# Designing a minibinder against a Tai4 immunity protein

The target was a Tai4 family protein from Vibrionaceae, one of the immunity proteins that protect bacteria against amidase toxins of the type VI secretion system. The sequence used may represent a single domain.

Target sequence: MEIRRLVGSIGITLCSLSATASPLSTQSDEQLFKNFALASCIATYYKGSDVAKDAITAMQGYREFSELPLESFFEVSYLLEKDDMASYKSKNGSIIELAYCVDFSNSDGVKKLYAKAKSEL

Starting binder, 68 residues: DEELYRRFLEMAFDLMLRLAAADDKSELPELRRRLAEVEEVAAKVTHQPEVIAKRIRGARRSIAELDQ

Folding the sequences together gives this model.
């Protein structure tokens, strides 16, 4: 019994869209700033984990590739220290740190800090 | 002046990252050493003295909280 073969070689998918220089070098200052906020939150609330250590390295990269004033990145970490996580508790009372951190990075507070930083360029 | 101020900010920023990540007292000796280095550079900077004092005060507070 002969089976018809589709020669379409499934392994021929060639998505070259991701083959740029450093991924950080293609991000806008706004995206770098929001990603810095996310990484800062992860570094804070996942202390002692391997992911927190990676987050610290990421924070350095997001700052280094940004043209924004270094002082603006300080303000993000300060904002994080003052923010309230109480509303992100699960039904068991556990904090949902990941949900909080994603929302923090997209928060009005972070957006306002970015706008201030951009106006100071 | 401004070059020293930027160096201060870079060192203070690195210390802030390490304080944010720190989770046990075994890190205190290294954190205190880094704070001393930051303070040494800060003493040479004349630009933005209130900003400098605020960052140092914050770092000292974070170290004290970890030490508790």
């Amino acid at each position: 019994m002969e089976i018809r073969r589709l020669v379409g070689s499934i392994g021929i998918t060639l998505c070259s869209l991701s083959a740029t220089a450093s991924p950080l070098s293609t991000q806008s200052d706004e995206q770098l700033f929001k990603n810095f906020a996310l990484a800062s939150c992860i570094a804070t609330y996942y202390k002692g984990s391997d992911v927190a250590k990676d987050a610290i390295t990421a924070m350095q990269g997001y700052r280094e590739f940004s043209e924004l004033p270094l002082e603006s990145f300080f303000e993000v970490s300060y904002l994080l220290e003052k923010d309230d996580m109480a509303s992100y508790k699960s039904k068991n009372g556990s904090i949902i740190e990941l949900a909080y951190c994603v929302d923090f990075s997209n928060s009005d507070g972070v957006k306002k800090l970015y706008a201030k930083a951009k106006s100071e360029l | 002046d401004e070059e020293l101020y930027r160096r201060f900010l870079e060192m203070a920023f690195d210390l802030m990252l390490r304080l944010a990540a720190a989770d046990d007292k075994s890190e205190l000796p290294e954190l205190r050493r880094r704070l001393a280095e930051v303070e040494e550079v800060a003493a040479k900077v004349t630009h933005q003295p209130e900003v400098i004092a605020k960052r140092i005060r914050g770092a000292r507070r974070s170290i004290a909280e970890l030490d508790q």

The site was largely helical. It included the target's hydrophobic and aromatic F36, I56, M59, L70, F73, F74 and Y78, its charged R63, E71 and E81, and a loop carrying K47. The starting binder lay against it mainly through helix 1, with further contacts from the following loop and helix 3.

Nothing was assayed, so all structures and effects on binding are a model's predictions. In each round, a script made one or two substitutions in the running best, which was replaced only if the variant ranked higher. Residues belong to the binder unless marked as the target's.

## Round 1: A12P

A12P, in helix 1, ranked lower than the starting design and was dropped. Alanine had rested against target F74, whereas the proline variant could not be placed on the target with confidence. Proline lacks the amide hydrogen needed for helical hydrogen bonding, so it probably distorted the main binding helix.

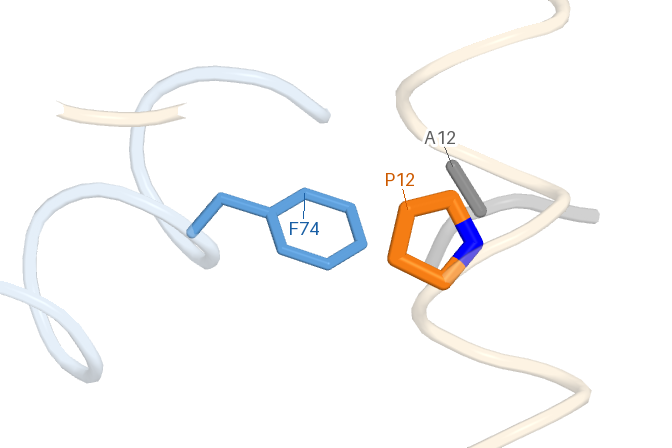
A12P beside target F74, with the old side chain in gray, the new one in orange and target residues in blue. Dashes in these pictures mark polar contacts in a single prediction; the text goes by what most predictions agree on, which may be fewer bonds.

## Round 2: E10Q

The helix 1 substitution E10Q was predicted to be harmless but no improvement, and was not kept. Glutamate had formed a salt bridge with target R63 and packed against target L70, while glutamine only grazed them. Removing the charge had no evident cost, suggesting that this salt bridge contributed little.

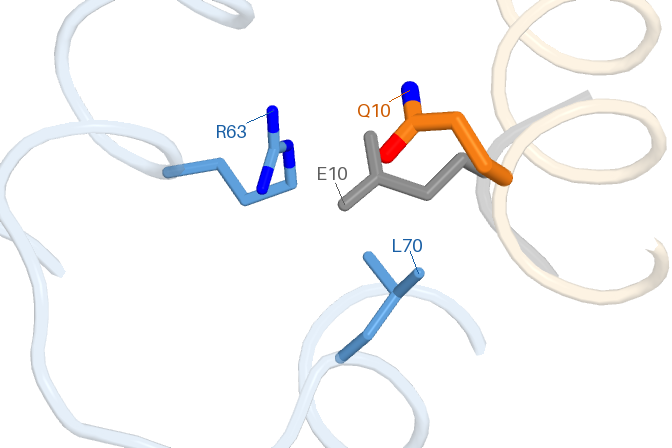
E10Q with target R63 and L70.

## Round 3: F13I

With F13I, the design was predicted to bind worse, so F13 stayed. Its ring projected from helix 1 into a cluster of target F36, R63, L70 and F74. With isoleucine, no reliable binding arrangement emerged. Hydrophobicity alone seemed insufficient, perhaps because a shorter, branched side chain could not fill the space occupied by a broad, flat ring.

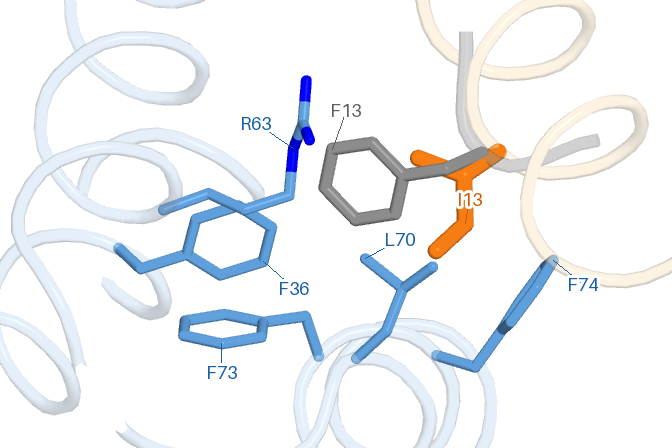
F13I among target F36, R63, L70, F73 and F74.

## Round 4: D14S

D14S left the ranking essentially unchanged, and the starting design remained the running best. Although this helix 1 position was next to F13, neither aspartate nor serine made a lasting contact with the target, which probably explains the indifference.

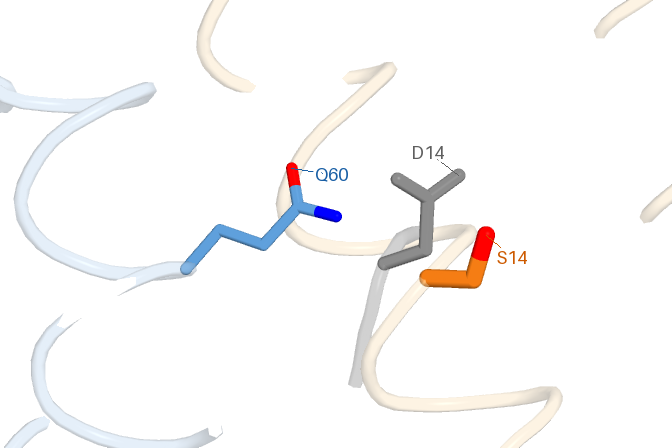
D14S with target Q60.

## Round 5: G58H

G58H, in helix 3, was superior by the score and became the running best. Glycine had made no consistent contact, but histidine reached target E81 and hydrogen-bonded to it. An imidazole ring is a suitable donor for a carboxylate. Replacing flexible glycine may also have steadied the helix.

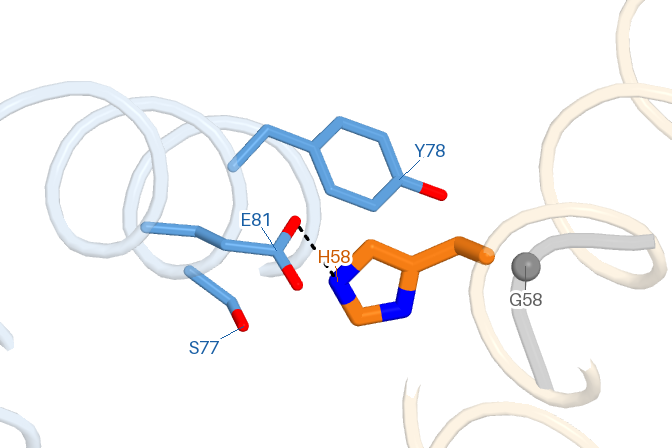
G58H facing target S77, Y78 and E81.

## Round 6: H58Y

At the same position, H58Y ranked about level with the running best, and histidine was retained. Tyrosine traded the hydrogen bond to target E81 for packing against target Y78 and E81. That particular bond therefore seemed replaceable: what both residues offered over glycine was a ring that reached the target.

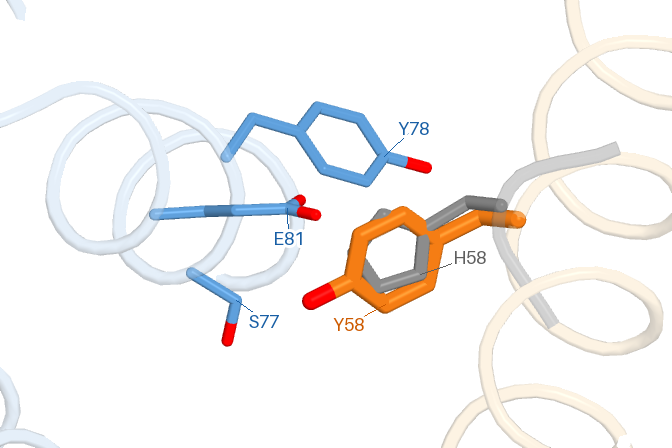
H58Y facing target S77, Y78 and E81.

## Round 7: M16N

M16N was predicted to be harmful and was discarded. Methionine had extended from helix 1 to pack against target F74, and with asparagine the binder's placement became uncertain. Asparagine is shorter and less favorable in helices, so lost reach or a weakened helix could have been responsible.

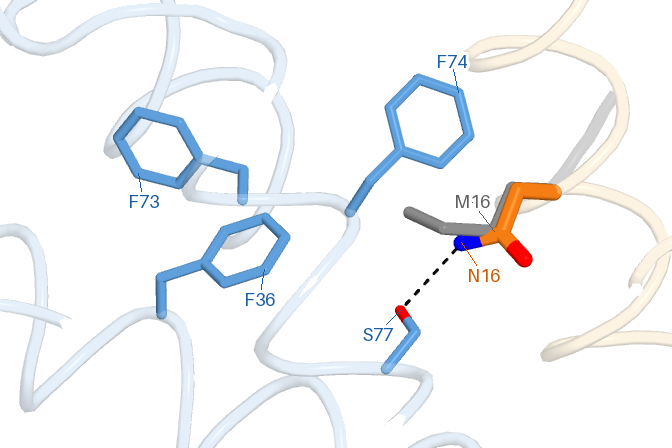
M16N with target F36, F73, F74 and S77.

## Round 8: K54R

The helix 3 substitution K54R was predicted to bind better and was carried forward alongside H58. Lysine and arginine both formed a salt bridge with target E75 and packed against target Y78. Elsewhere, A20 gained a backbone hydrogen bond to target K47. Arginine's flat guanidinium group may have suited the acid and the aromatic ring better, although the unchanged local contacts did not establish a cause.

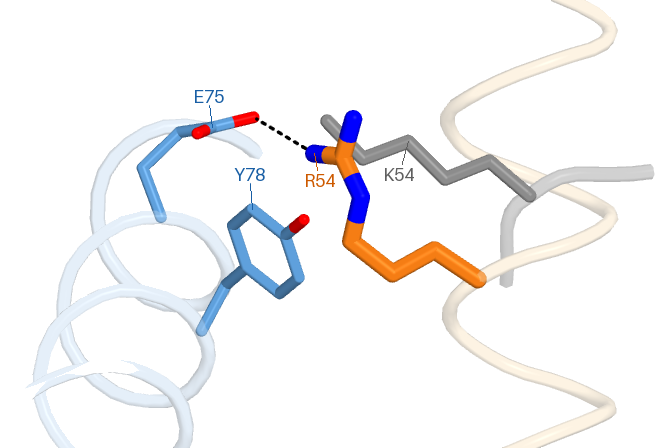
K54R with target E75 and Y78.

## Round 9: M16I and R54K

Together, M16I and R54K ranked far lower, and neither was kept. M16 had contacted target F74, and R54 target E75 and Y78, but the variant had no dependable position on the target.

Restoring K54 made this the round 5 design plus M16I. That design had held its position with lysine, which pointed to isoleucine as the cause of the lost placement. Its branch next to the backbone may have fitted less well than methionine's flexible chain.

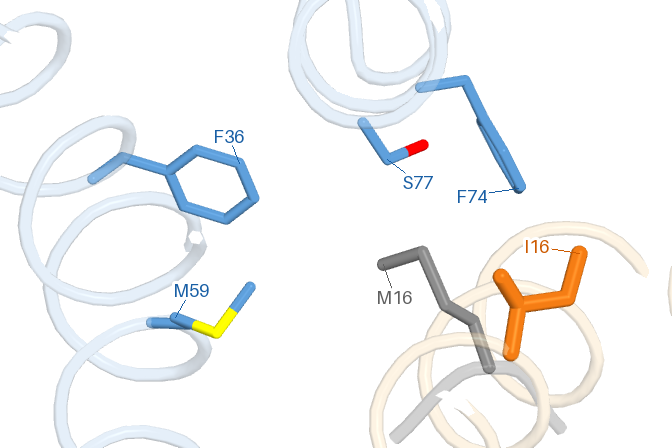
M16I with target F36, M59, F74 and S77.

## Round 10: R55I

R55I, in helix 3, was far superior by the score and joined H58 and R54 in the running best. Both arginine and isoleucine packed against target F74. Elsewhere, H58 gained packing against target E81, while L9 lost its contact with target F74.

The salt bridge from R55 to target E75 in the starting design was already absent before this round. A compact hydrocarbon plausibly covered the phenylalanine better than a long, charged side chain, though the contacts alone did not explain so large a gain.

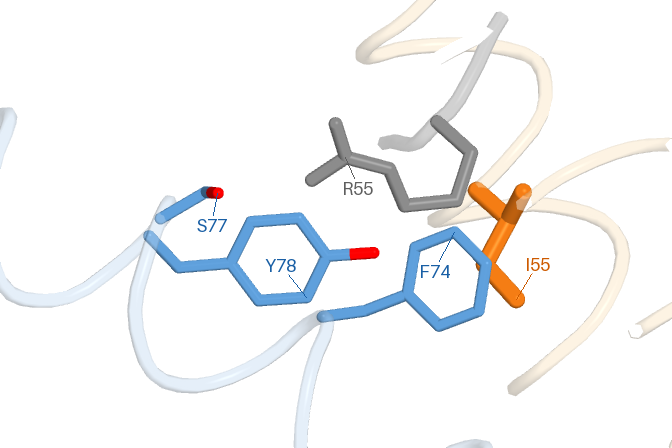
R55I with target F74, S77 and Y78.

## Round 11: A20P and T46S

The pair A20P and T46S was predicted to bind worse and was dropped. Near the end of helix 1, A20 had made a backbone hydrogen bond to target K47 and packed against target I56. Proline instead contacted target A43. The backbone bonds from L19 and A22 to target K47 also disappeared, as did the packing of H58 against target E81.

Loop position 46 made no persistent contact with either side chain. Distortion of the helix end by proline was thus the likelier explanation, though it was not tested alone.

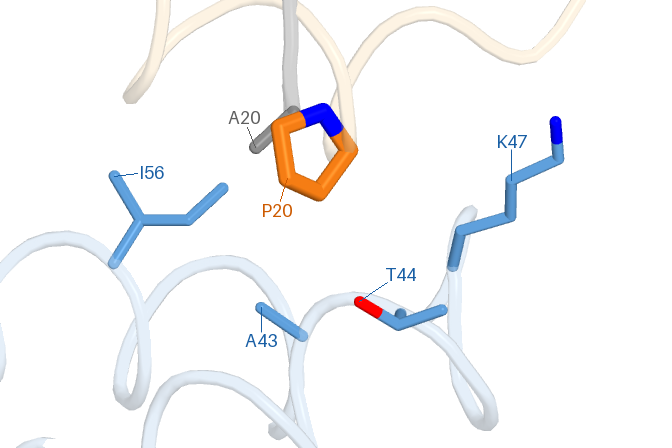
A20P with target A43, T44, K47 and I56.

## Round 12: L9E and A21V

L9E and A21V, both in helix 1, proved far inferior by the score and were rejected. L9 had packed against target L70 and E71, but glutamate kept only the former contact. Valine packed against target I56, which A21 had merely brushed. Also lost were the hydrogen bond from Y5 to target E71, the packing of A12 against target F74 and the backbone bond from L19 to target K47.

Repulsion between the new glutamate and target E71 may have shifted the helix, but valine's share of the effect could not be separated.

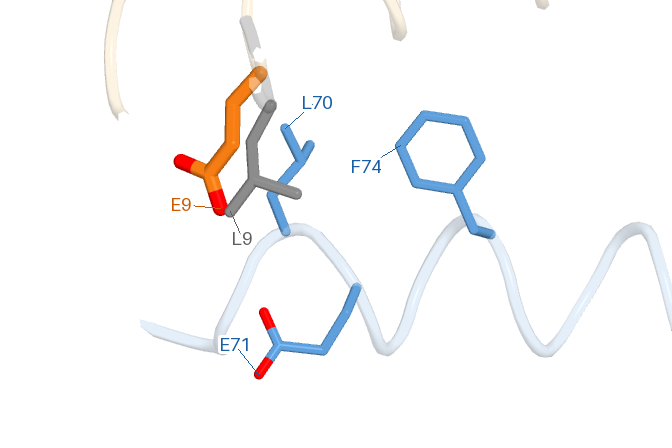
L9E with target L70, E71 and F74.

## Round 13: E10Y

E10Y made no appreciable difference to the ranking and was not adopted. In this running best, E10 made only marginal contact with target L70. Tyrosine packed against both target R63 and L70, yet the extra contact brought no predicted benefit. As in round 2, the position appeared tolerant.

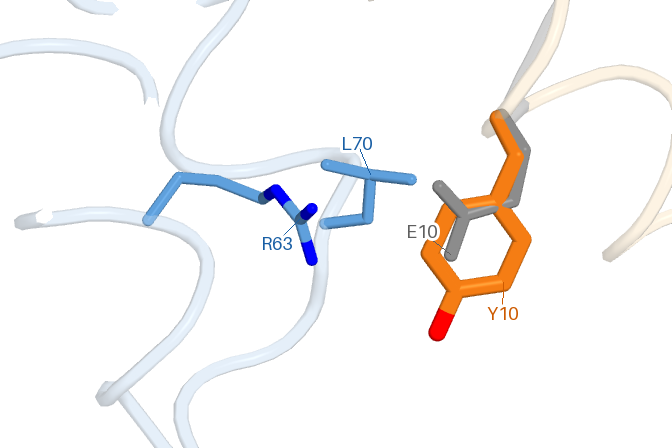
E10Y with target R63 and L70.

## Round 14: M16E and A21E

In combination, M16E and A21E were predicted to be harmless, with no gain, so the running best stood. E16 only skimmed target F74, where methionine had packed, while E21 packed against target I56 more fully than alanine had.

Position 16 thus did not strictly require a hydrophobic residue in this design. Unlike asparagine and isoleucine, glutamate shares methionine's extended, helix-friendly shape, which may have mattered more. Compensation by E21, or support from the recently added I55, was also possible.

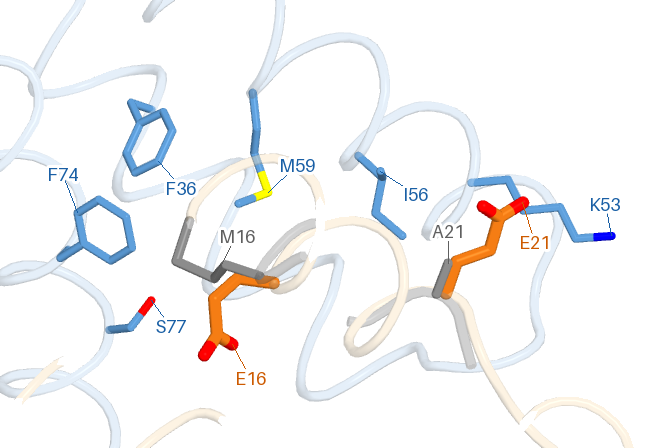
M16E and A21E with target F36, K53, I56, M59, F74 and S77.

## Round 15: R61Q

R61Q, in helix 3, ranked neither higher nor lower, and arginine stayed. Its salt bridge with target E81 gave way to a faint contact from glutamine. The charge pair seemed dispensable, perhaps because water competes well for such groups at a protein's surface.

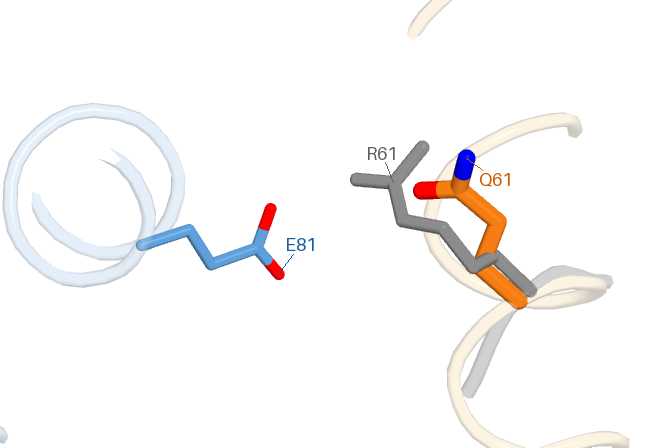
R61Q with target E81.

## Round 16: F13H

The design carrying F13H was predicted to bind far worse and was set aside. Histidine preserved the packing against target F36, R63 and F74, and added a hydrogen bond to target R63. However, it lost contact with target L70, and A20 lost its backbone bond to target K47.

The new bond probably could not repay the cost of putting a smaller, polar ring in a mostly hydrophobic cluster. Together with F13I, this suggested that the position needed both ring shape and nonpolar bulk.

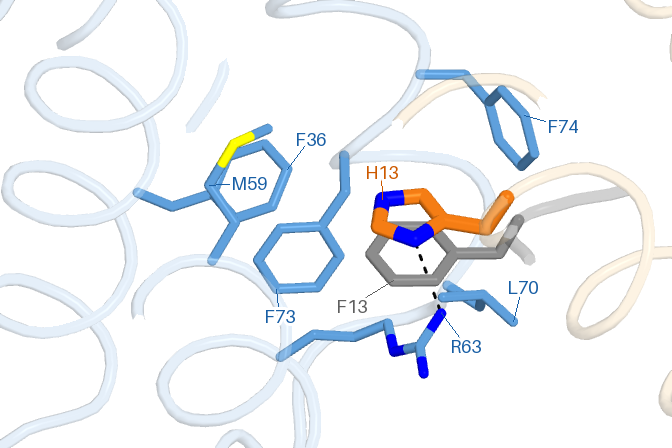
F13H among target F36, M59, R63, L70, F73 and F74.

## Round 17: E10M and A22Q

E10M with A22Q ranked lower, leaving the running best unchanged. Methionine packed against target R63 and L70, where glutamate had only brushed the leucine. In the loop after helix 1, glutamine kept the backbone hydrogen bond that A22 had made to target K47.

These contacts did not account for the decline. The earlier tolerance at position 10 cast some suspicion on A22Q, but neither substitution was tried alone.

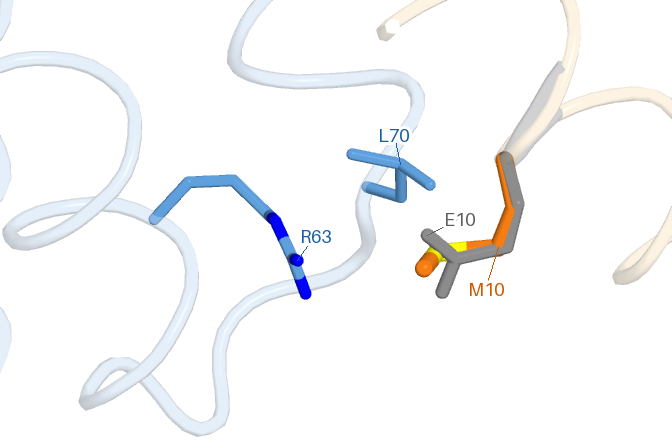
E10M with target R63 and L70.

## Round 18: A20L and A59Q

A20L and A59Q were jointly predicted to be helpful, and the variant became the running best. Leucine preserved the backbone hydrogen bond to target K47 and the packing against target I56, and also reached target M59. In helix 3, glutamine lightly touched target F74, where A59 had made no regular contact.

Covering more hydrophobic surface without disturbing the helix end was a plausible source of the gain, although it could not be assigned to leucine alone.

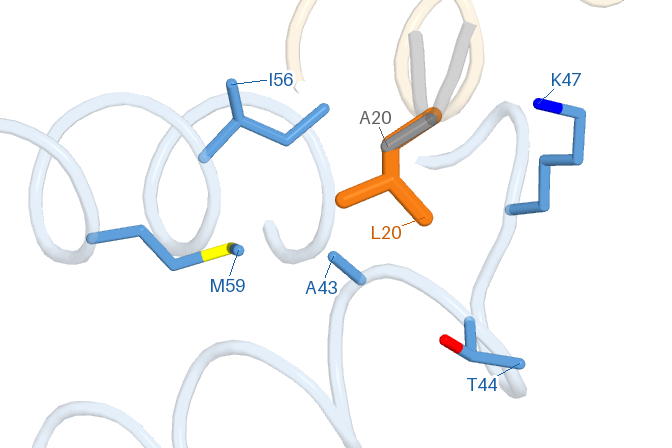
A20L with target A43, T44, K47, I56 and M59.

## The resulting design

The best design overall came from round 18 and carried A20L, K54R, R55I, G58H and A59Q. It ranked far higher than the start, and its interface was predicted with confidence.

Final sequence: DEELYRRFLEMAFDLMLRLLAADDKSELPELRRRLAEVEEVAAKVTHQPEVIARIIRHQRRSIAELDQ

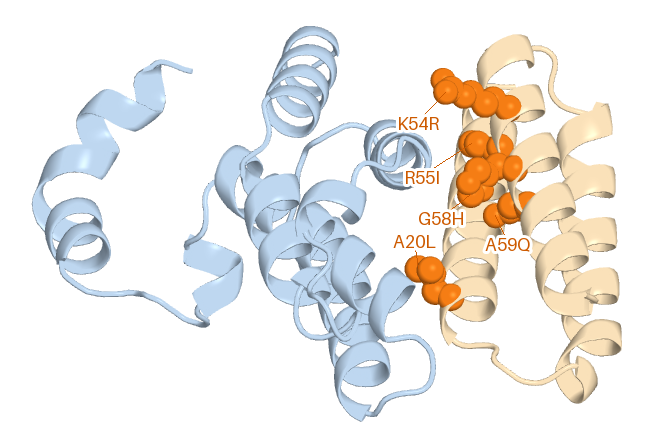
The final complex, with the target in pale blue, the binder in pale orange and side chains that differ from the start as orange spheres.

## What this target wants from a binder

The predictions favored a hydrophobic core around target F74. From helix 1, that meant phenylalanine at 13, with A12 and M16 alongside. Position 16 appeared to suit an extended, helix-friendly side chain. From helix 3, isoleucine at 55 was strongly preferred to arginine.

Around this core, the best-ranked design placed Y5 and L9 against target E71, and L17 and L20 over target I56 and M59. The backbone at 19, 20 and 22 hydrogen-bonded to target K47. On helix 3, the predictions favored arginine at 54 against target Y78, and histidine or tyrosine at 58 near target E81. The charges at 10, 14 and 61 each seemed optional.

The substitutions predicted to be best avoided were proline at 12, isoleucine or histidine at 13, and asparagine or isoleucine at 16. Proline at 20, glutamate at 9 and glutamine at 22 were also suspect, though each was seen only in a pair. Overall, the predictions favored intact helices and well-fitted nonpolar packing more consistently than salt bridges or extra contacts alone.